# Shaping a minibinder for a bacterial tetratricopeptide repeat protein

A tryptophan, set in a loop between a glycine and a proline, is the landmark of this site on a bacterial tetratricopeptide repeat protein. The site also includes a loop with adjacent glycines and helices bearing both nonpolar and charged side chains.

The target sequence: MSYTLFARALIVAGAMSLGAASAHAEEVAGYVKDLYHGWAHVRYEVDAKEQEKGYQNLKGQADQAVDAHPEDPNVWIWKGVITSTYAGAKGGLKALSLVKEARDCFEKAMALNANAFGGSAYTSLGALYYQVPGWPLSFGDDKEAGKLLRKGLEINPDGIDANFFYGDYLREQGDLKQAKLYLEKALQATPRPDRQVADAGRRGEIQALLKKMK

The starting design, a 64-residue minibinder with two helices: MSDRKRRKLEAQEFLAGYLAFMFKSLDEAEEAGASEEAVERLLNAHLDFIKDYVKEVNKGIITF

Predicted complex (target, then binder):
Amino acid sequence: MSYTLFARALIVAGAMSLGAASAHAEEVAGYVKDLYHGWAHVRYEVDAKEQEKGYQNLKGQADQAVDAHPEDPNVWIWKGVITSTYAGAKGGLKALSLVKEARDCFEKAMALNANAFGGSAYTSLGALYYQVPGWPLSFGDDKEAGKLLRKGLEINPDGIDANFFYGDYLREQGDLKQAKLYLEKALQATPRPDRQVADAGRRGEIQALLKKMK
Amino acid sequence: MSDRKRRKLEAQEFLAGYLAFMFKSLDEAEEAGASEEAVERLLNAHLDFIKDYVKEVNKGIITF
């Protein structure tokens, strides 16, 4: 039995769109760009045997970024994403503490600005809730996942990740017809500027998933 | 139900049952007159089993 079946896509932020940010689209700070470029590189361009170390290094970088910019919700989102992805690669007892840390990051980002980075804190936290086990192992909860993922879609209805994770959630709940609709909508998403590696990687994952659902 | 969901539920049910078994095992050792040191060793053996079980579960469920 392969743990690699569960190593996919607690990866939530690589495809998040800035276009859904309310009030005014913020120019993304360089320290946030460094995080999401690094994440996409490790996720999609580094050999699997080296990815855990890459996520560990990125987590250290994300920790420093939140220390330096604790009021920027985008840095909390990207620390949450990197920590979640590291948990998936790491596994073991450490993964349980890492996913709790990631949840805290997403909650902090929501408290600072619920709509930040295209609502990706909602989409990301929702993904944690359906992918992480429930009691007594951890905090997983499919009902909470659905609520959070739908909120992410309210904020960013055409985003690649909001649609991908809701589609994958529906697939896990057994609603294959609706899952396919959301996965196909994710493929229609506009390419995100400055996120070409993440877009290509996510699109490949969506296409592979749809192929398995015929 | 997806493979991830099924495997998560199986692990949750097994571990919940194992925790009940662990506490019963500790109670029975105390009733049989085991020393505090022997009960502690038994608890540690259960905790080691739980740690090993969680490592195997996480390799297949939590390695997102």

All structures and binding effects here come from computation, and only experiments could confirm them. Each round changes the running best, initially the starting design, and is judged against it.

## 1. D3W

Binder Asp3, in the first helix, has no assignable contacts because the starting design cannot be placed reliably on the target. What does a large aromatic residue do here?

Prediction: The change is deleterious in the model and is dropped. Placement remains uncertain, so contacts offer no explanation.

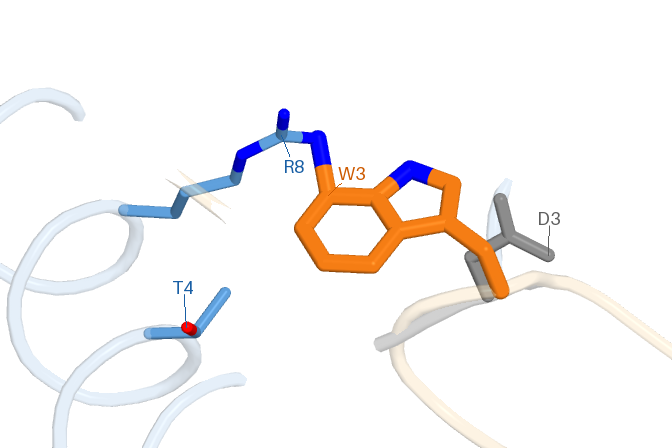
D3W near target Thr4 and Arg8, with the old side chain gray, the new one orange and target residues blue. Only one of the repeated predictions is pictured each time, with dashes for its possible hydrogen bonds; the text follows the consensus of the predictions, so the two can differ.

## 2. K51D

Binder Lys51, in the second helix, likewise has no reliable partner. What follows from reversing its charge?

Prediction: The modelled interaction gets stronger, and K51D is kept. The binder now settles into place, with Asp51 touching target Leu93 and hydrogen bonding to its backbone. A carboxylate can accept a bond from a backbone NH, which lysine's side chain cannot, and may better suit neighbouring target Lys94.

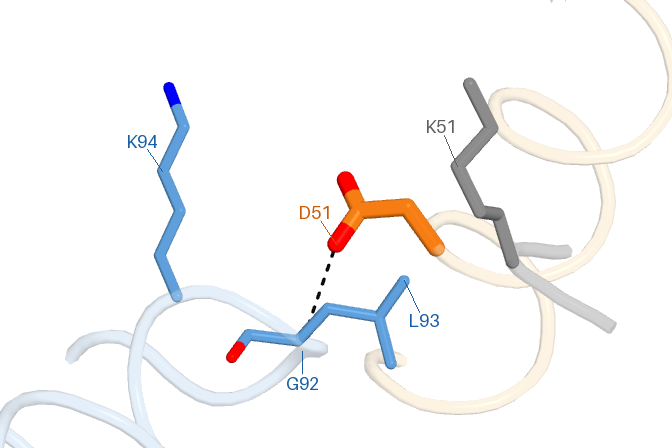
K51D with target Gly92, Leu93 and Lys94.

## 3. K8E

In the first helix, binder Lys8 hydrogen bonds to the backbone of target Tyr130 and lies against Gln131, Val132 and Pro133. How does charge reversal fare here?

Prediction: Computed binding weakens, so lysine stays. Glu8 touches target Pro133 and bonds to the Gly134 backbone, while binder Gln12 loses those same contacts and binder Arg4 loses its salt bridge to target Asp168. Glutamate seems to disrupt a shared network.

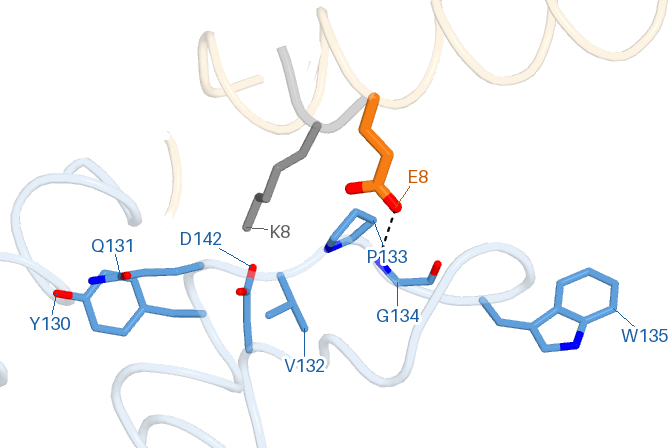
K8E with target Tyr130 through Trp135, and Asp142.

## 4. N58G

Binder Asn58, in the second helix, rests on target Gly91 and hydrogen bonds to the Gly92 backbone. What if its side chain goes?

Prediction: Removal is expected to be deleterious and is not kept. Gly58 makes no lasting contact. The lost surface and glycine's poor helix propensity may both contribute.

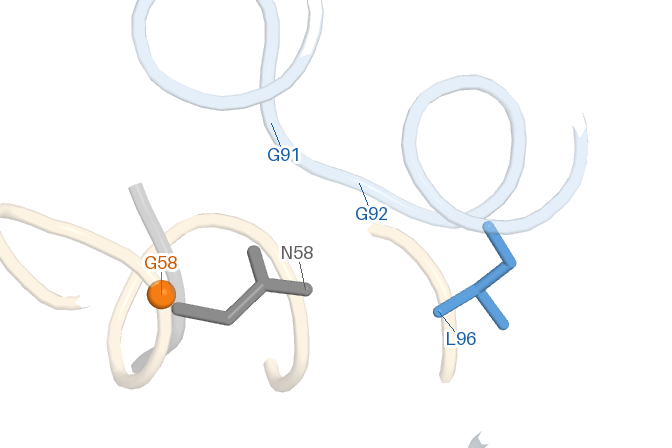
N58G with target Gly91, Gly92 and Leu96.

## 5. V54M

One turn earlier, binder Val54 touches target Gly92 and Leu137. How does a longer, flexible nonpolar side chain compare?

Prediction: Methionine strengthens the modelled interaction and joins the running best. It retains only the Gly92 contact, but binder Lys59 and Ile62 now reach target Lys90 and Val99, respectively. The benefit may come from this shift, or from methionine suiting a helix better than valine.

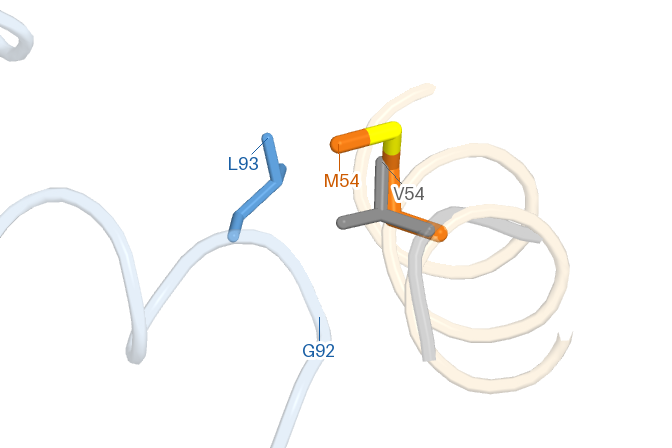
V54M with target Gly92 and Leu93, the old binder overlaid on the new pose.

## 6. E30T+D51F

Binder Glu30, in the first helix, has no steady partner, while Asp51 bonds to the backbone of target Leu93. What do threonine and phenylalanine bring?

Prediction: Together they weaken the modelled interaction and are discarded. Thr30 stays unengaged, Phe51 touches Leu93 without the hydrogen bond, and binder Met54 leaves target Gly92. Losing the bond is a plausible cause, though neither change is tested alone.

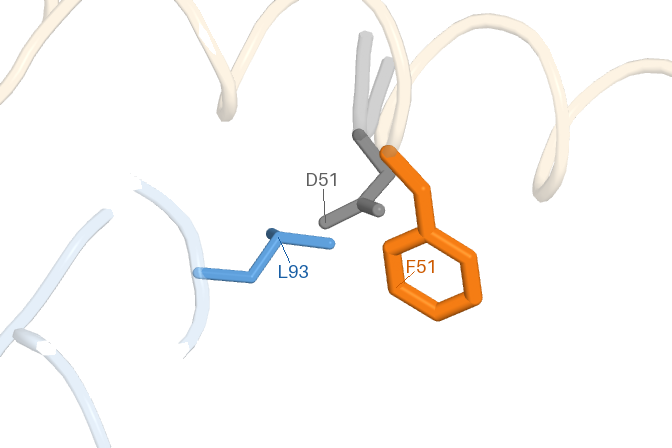
D51F with target Leu93, the old binder overlaid on the new pose.

## 7. R4S

Binder Arg4, early in the first helix, forms salt bridges with target Asp168 and Glu172 and leans on Gln131, close to the like-charged Arg171. What happens with a small, neutral serine?

Prediction: The modelled interaction gets far weaker, so arginine remains. The binder can no longer be placed with confidence, suggesting that Arg4 anchors it.

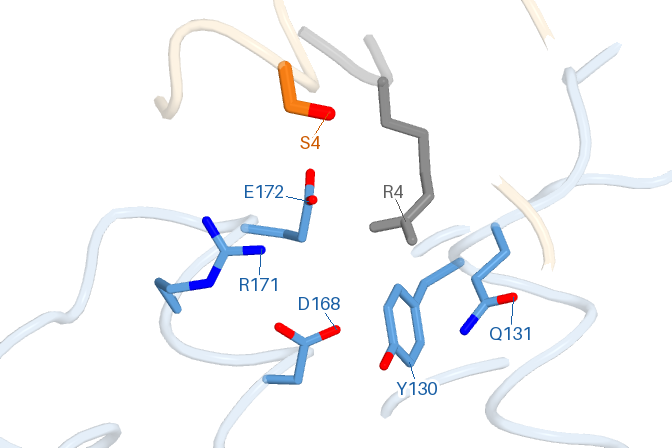
R4S with target Gln131, Asp168, Arg171 and Glu172.

## 8. N58K

Binder Asn58 still meets target Gly91 and Gly92. How does that loop receive a long, positive side chain?

Prediction: Lysine is computed to be strongly deleterious and is rejected. No dependable arrangement emerges, so repulsion from target Lys90 or Lys94 is only a guess.

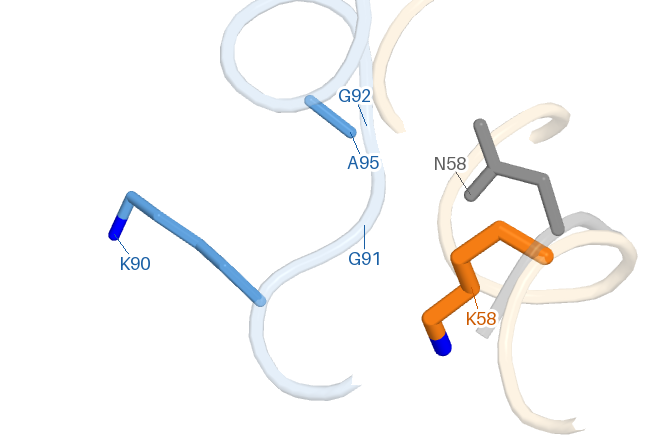
N58K with target Lys90, Gly91, Gly92 and Ala95.

## 9. R4K

Binder Arg4 pairs with target Asp168 and Glu172 and touches Gln131. What if the charge stays but the shape changes?

Prediction: Expected binding falls sharply, and arginine is retained. Lys4 touches Glu172 but forms neither salt bridge. Arginine's broad, flat guanidinium group apparently offers something that charge alone does not.

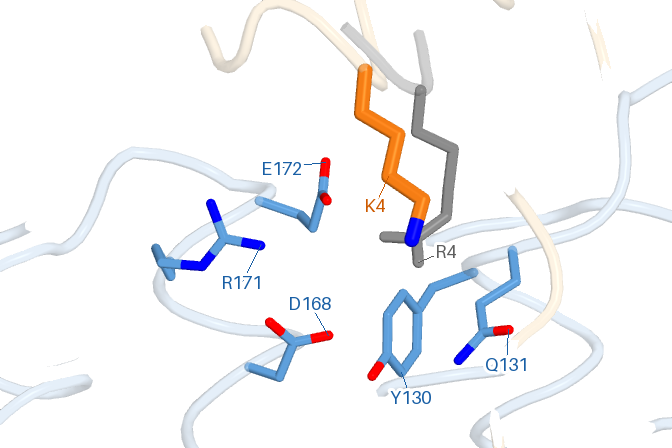
R4K with target Gln131, Asp168, Arg171 and Glu172.

## 10. E36P+M54L

Binder Glu36, near the start of the second helix, has no stable target contact, and Met54 touches only target Gly92. How do proline and leucine fare?

Prediction: The pair is predicted to be beneficial, and both carry forward. Leu54 reaches target Gly92, Leu93 and Leu137, spanning both loops. Pro36 has no steady partner, though proline often suits a helix's first turn. Fuller nonpolar packing may explain the gain, but the credit cannot be divided.

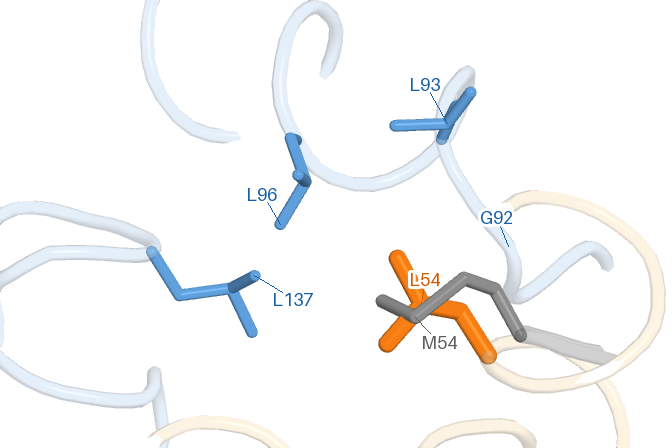
M54L with target Gly92, Leu93, Leu96 and Leu137.

## 11. S2Y+D51E

Binder Ser2, ahead of the first helix, touches target Glu172, while Asp51 lies against target Leu93 and bonds to its backbone. What comes of enlarging both?

Prediction: The modelled interaction gets weaker, and neither change survives. Tyr2 finds no steady partner, while Glu51 keeps the hydrogen bond but loses the packing. Either loss could be responsible.

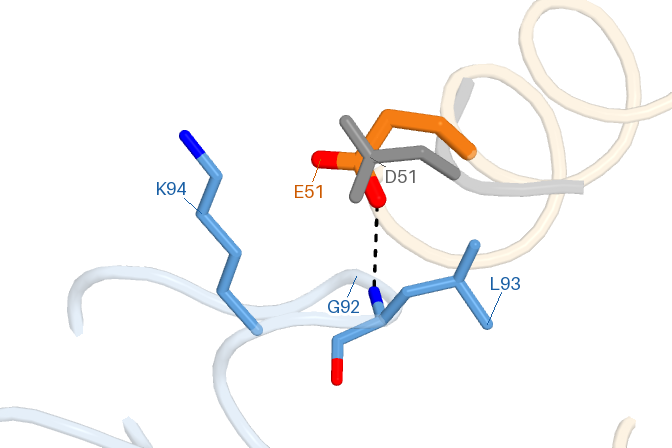
D51E with target Gly92, Leu93 and Lys94.

## 12. A16R+L54E

Binder Ala16, in the first helix, grazes target Pro136, and Leu54 contacts target Gly92, Leu93 and Leu137. What do charges do at these positions?

Prediction: The combination is deleterious in the model and is set aside. Arg16 lies against target Trp135 and bonds to its backbone, while Glu54 loses Leu93. Placing a carboxylate in nonpolar surroundings may be the cost, although arginine could also contribute.

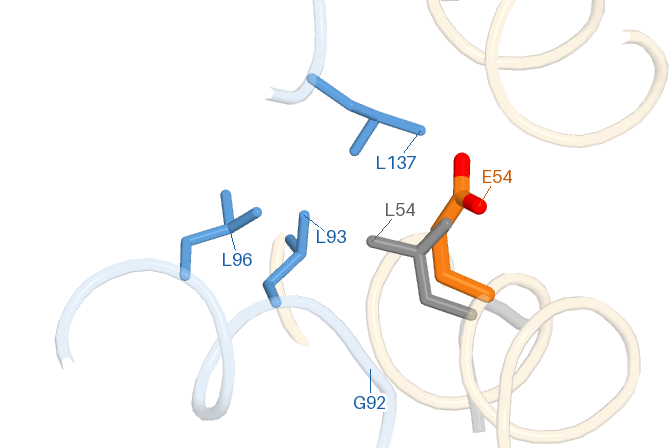
L54E with target Gly92, Leu93, Leu96 and Leu137.

## 13. L15M

Binder Leu15, in the first helix, sits against target Leu137. Does an unbranched side chain make a difference?

Prediction: Computed binding strengthens, and L15M enters the running best. Met15 keeps the Leu137 contact, binder Gln12 and Ala16 now meet target Trp135, and binder Ser2 hydrogen bonds to target Glu172. Methionine's flexibility may let the helix settle against the tryptophan loop.

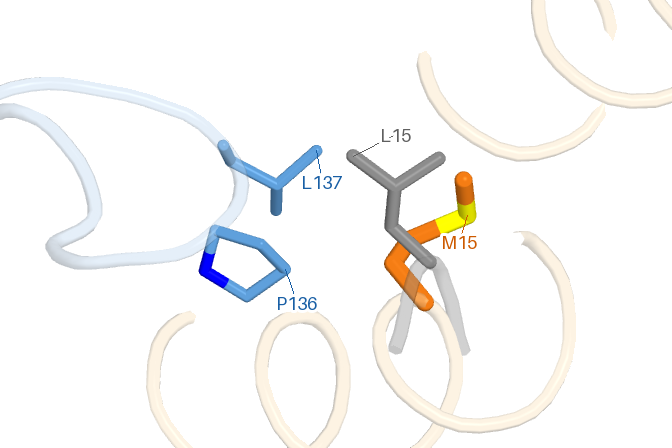
L15M with target Pro136 and Leu137.

## 14. R4F

Binder Arg4 still bridges target Asp168 and Glu172 while resting on Gln131. How does an aromatic ring compare?

Prediction: The ring weakens the modelled interaction and is not adopted. Phe4 touches target Arg8, Gln131 and Glu172. Its flat face probably replaces some of arginine's packing, but it cannot supply the salt bridges.

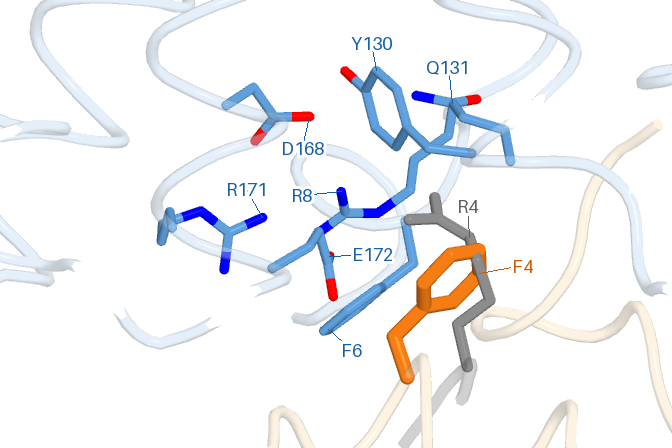
R4F with target Arg8, Gln131, Asp168 and Glu172.

## 15. N58L

Binder Asn58 now makes only its hydrogen bond to the backbone of target Gly92. What about a nonpolar residue of similar size?

Prediction: Leucine is predicted to be beneficial and is kept. It merely brushes target Pro133, while binder Lys55 gains contact with target Gly91. These contacts explain little, and leucine's preference for helices may matter more.

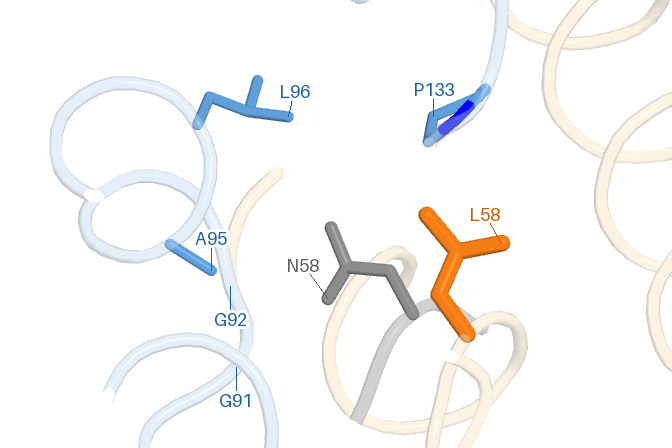
N58L with target Gly91, Gly92 and Pro133.

## What this target wants from a binder

The overall best design carries L15M+E36P+K51D+V54L+N58L. Its interface is confidently modelled, and its predicted interaction is far stronger than that of the start.

Its sequence: MSDRKRRKLEAQEFMAGYLAFMFKSLDEAEEAGASPEAVERLLNAHLDFIDDYLKEVLKGIITF

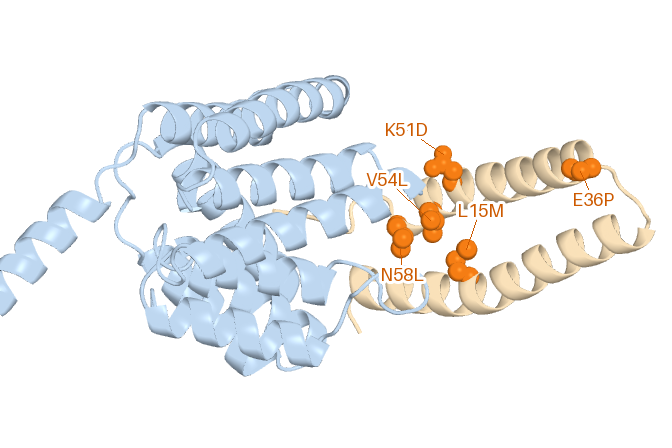
The final complex, with the target pale blue, the binder pale orange and side chains that differ from the start as orange spheres.

On the binder's first helix, the predictions favor arginine at position 4 to pair with target Asp168 and Glu172, and lysine at 8 to reach the backbone of target Tyr130. Binder Gln12, a flexible Met15 and Ala16 line the target's Trp135 loop.

On the second helix, they favor aspartate at 51 for the backbone of target Leu93, a nonpolar residue such as leucine at 54 between the loops, and a helix-forming leucine at 58. In the model, binder Ile62 and Phe64 add broad nonpolar contact, the latter with target residues including Phe106 and Leu128, though neither position is varied.

The predictions argue most strongly against serine or lysine at binder position 4 and lysine at 58. They also disfavor tryptophan at 3, phenylalanine at 4, glutamate at 8 and glycine at 58. Larger residues at 51 and glutamate at 54 look unfavorable too, although the evidence from paired changes is less certain.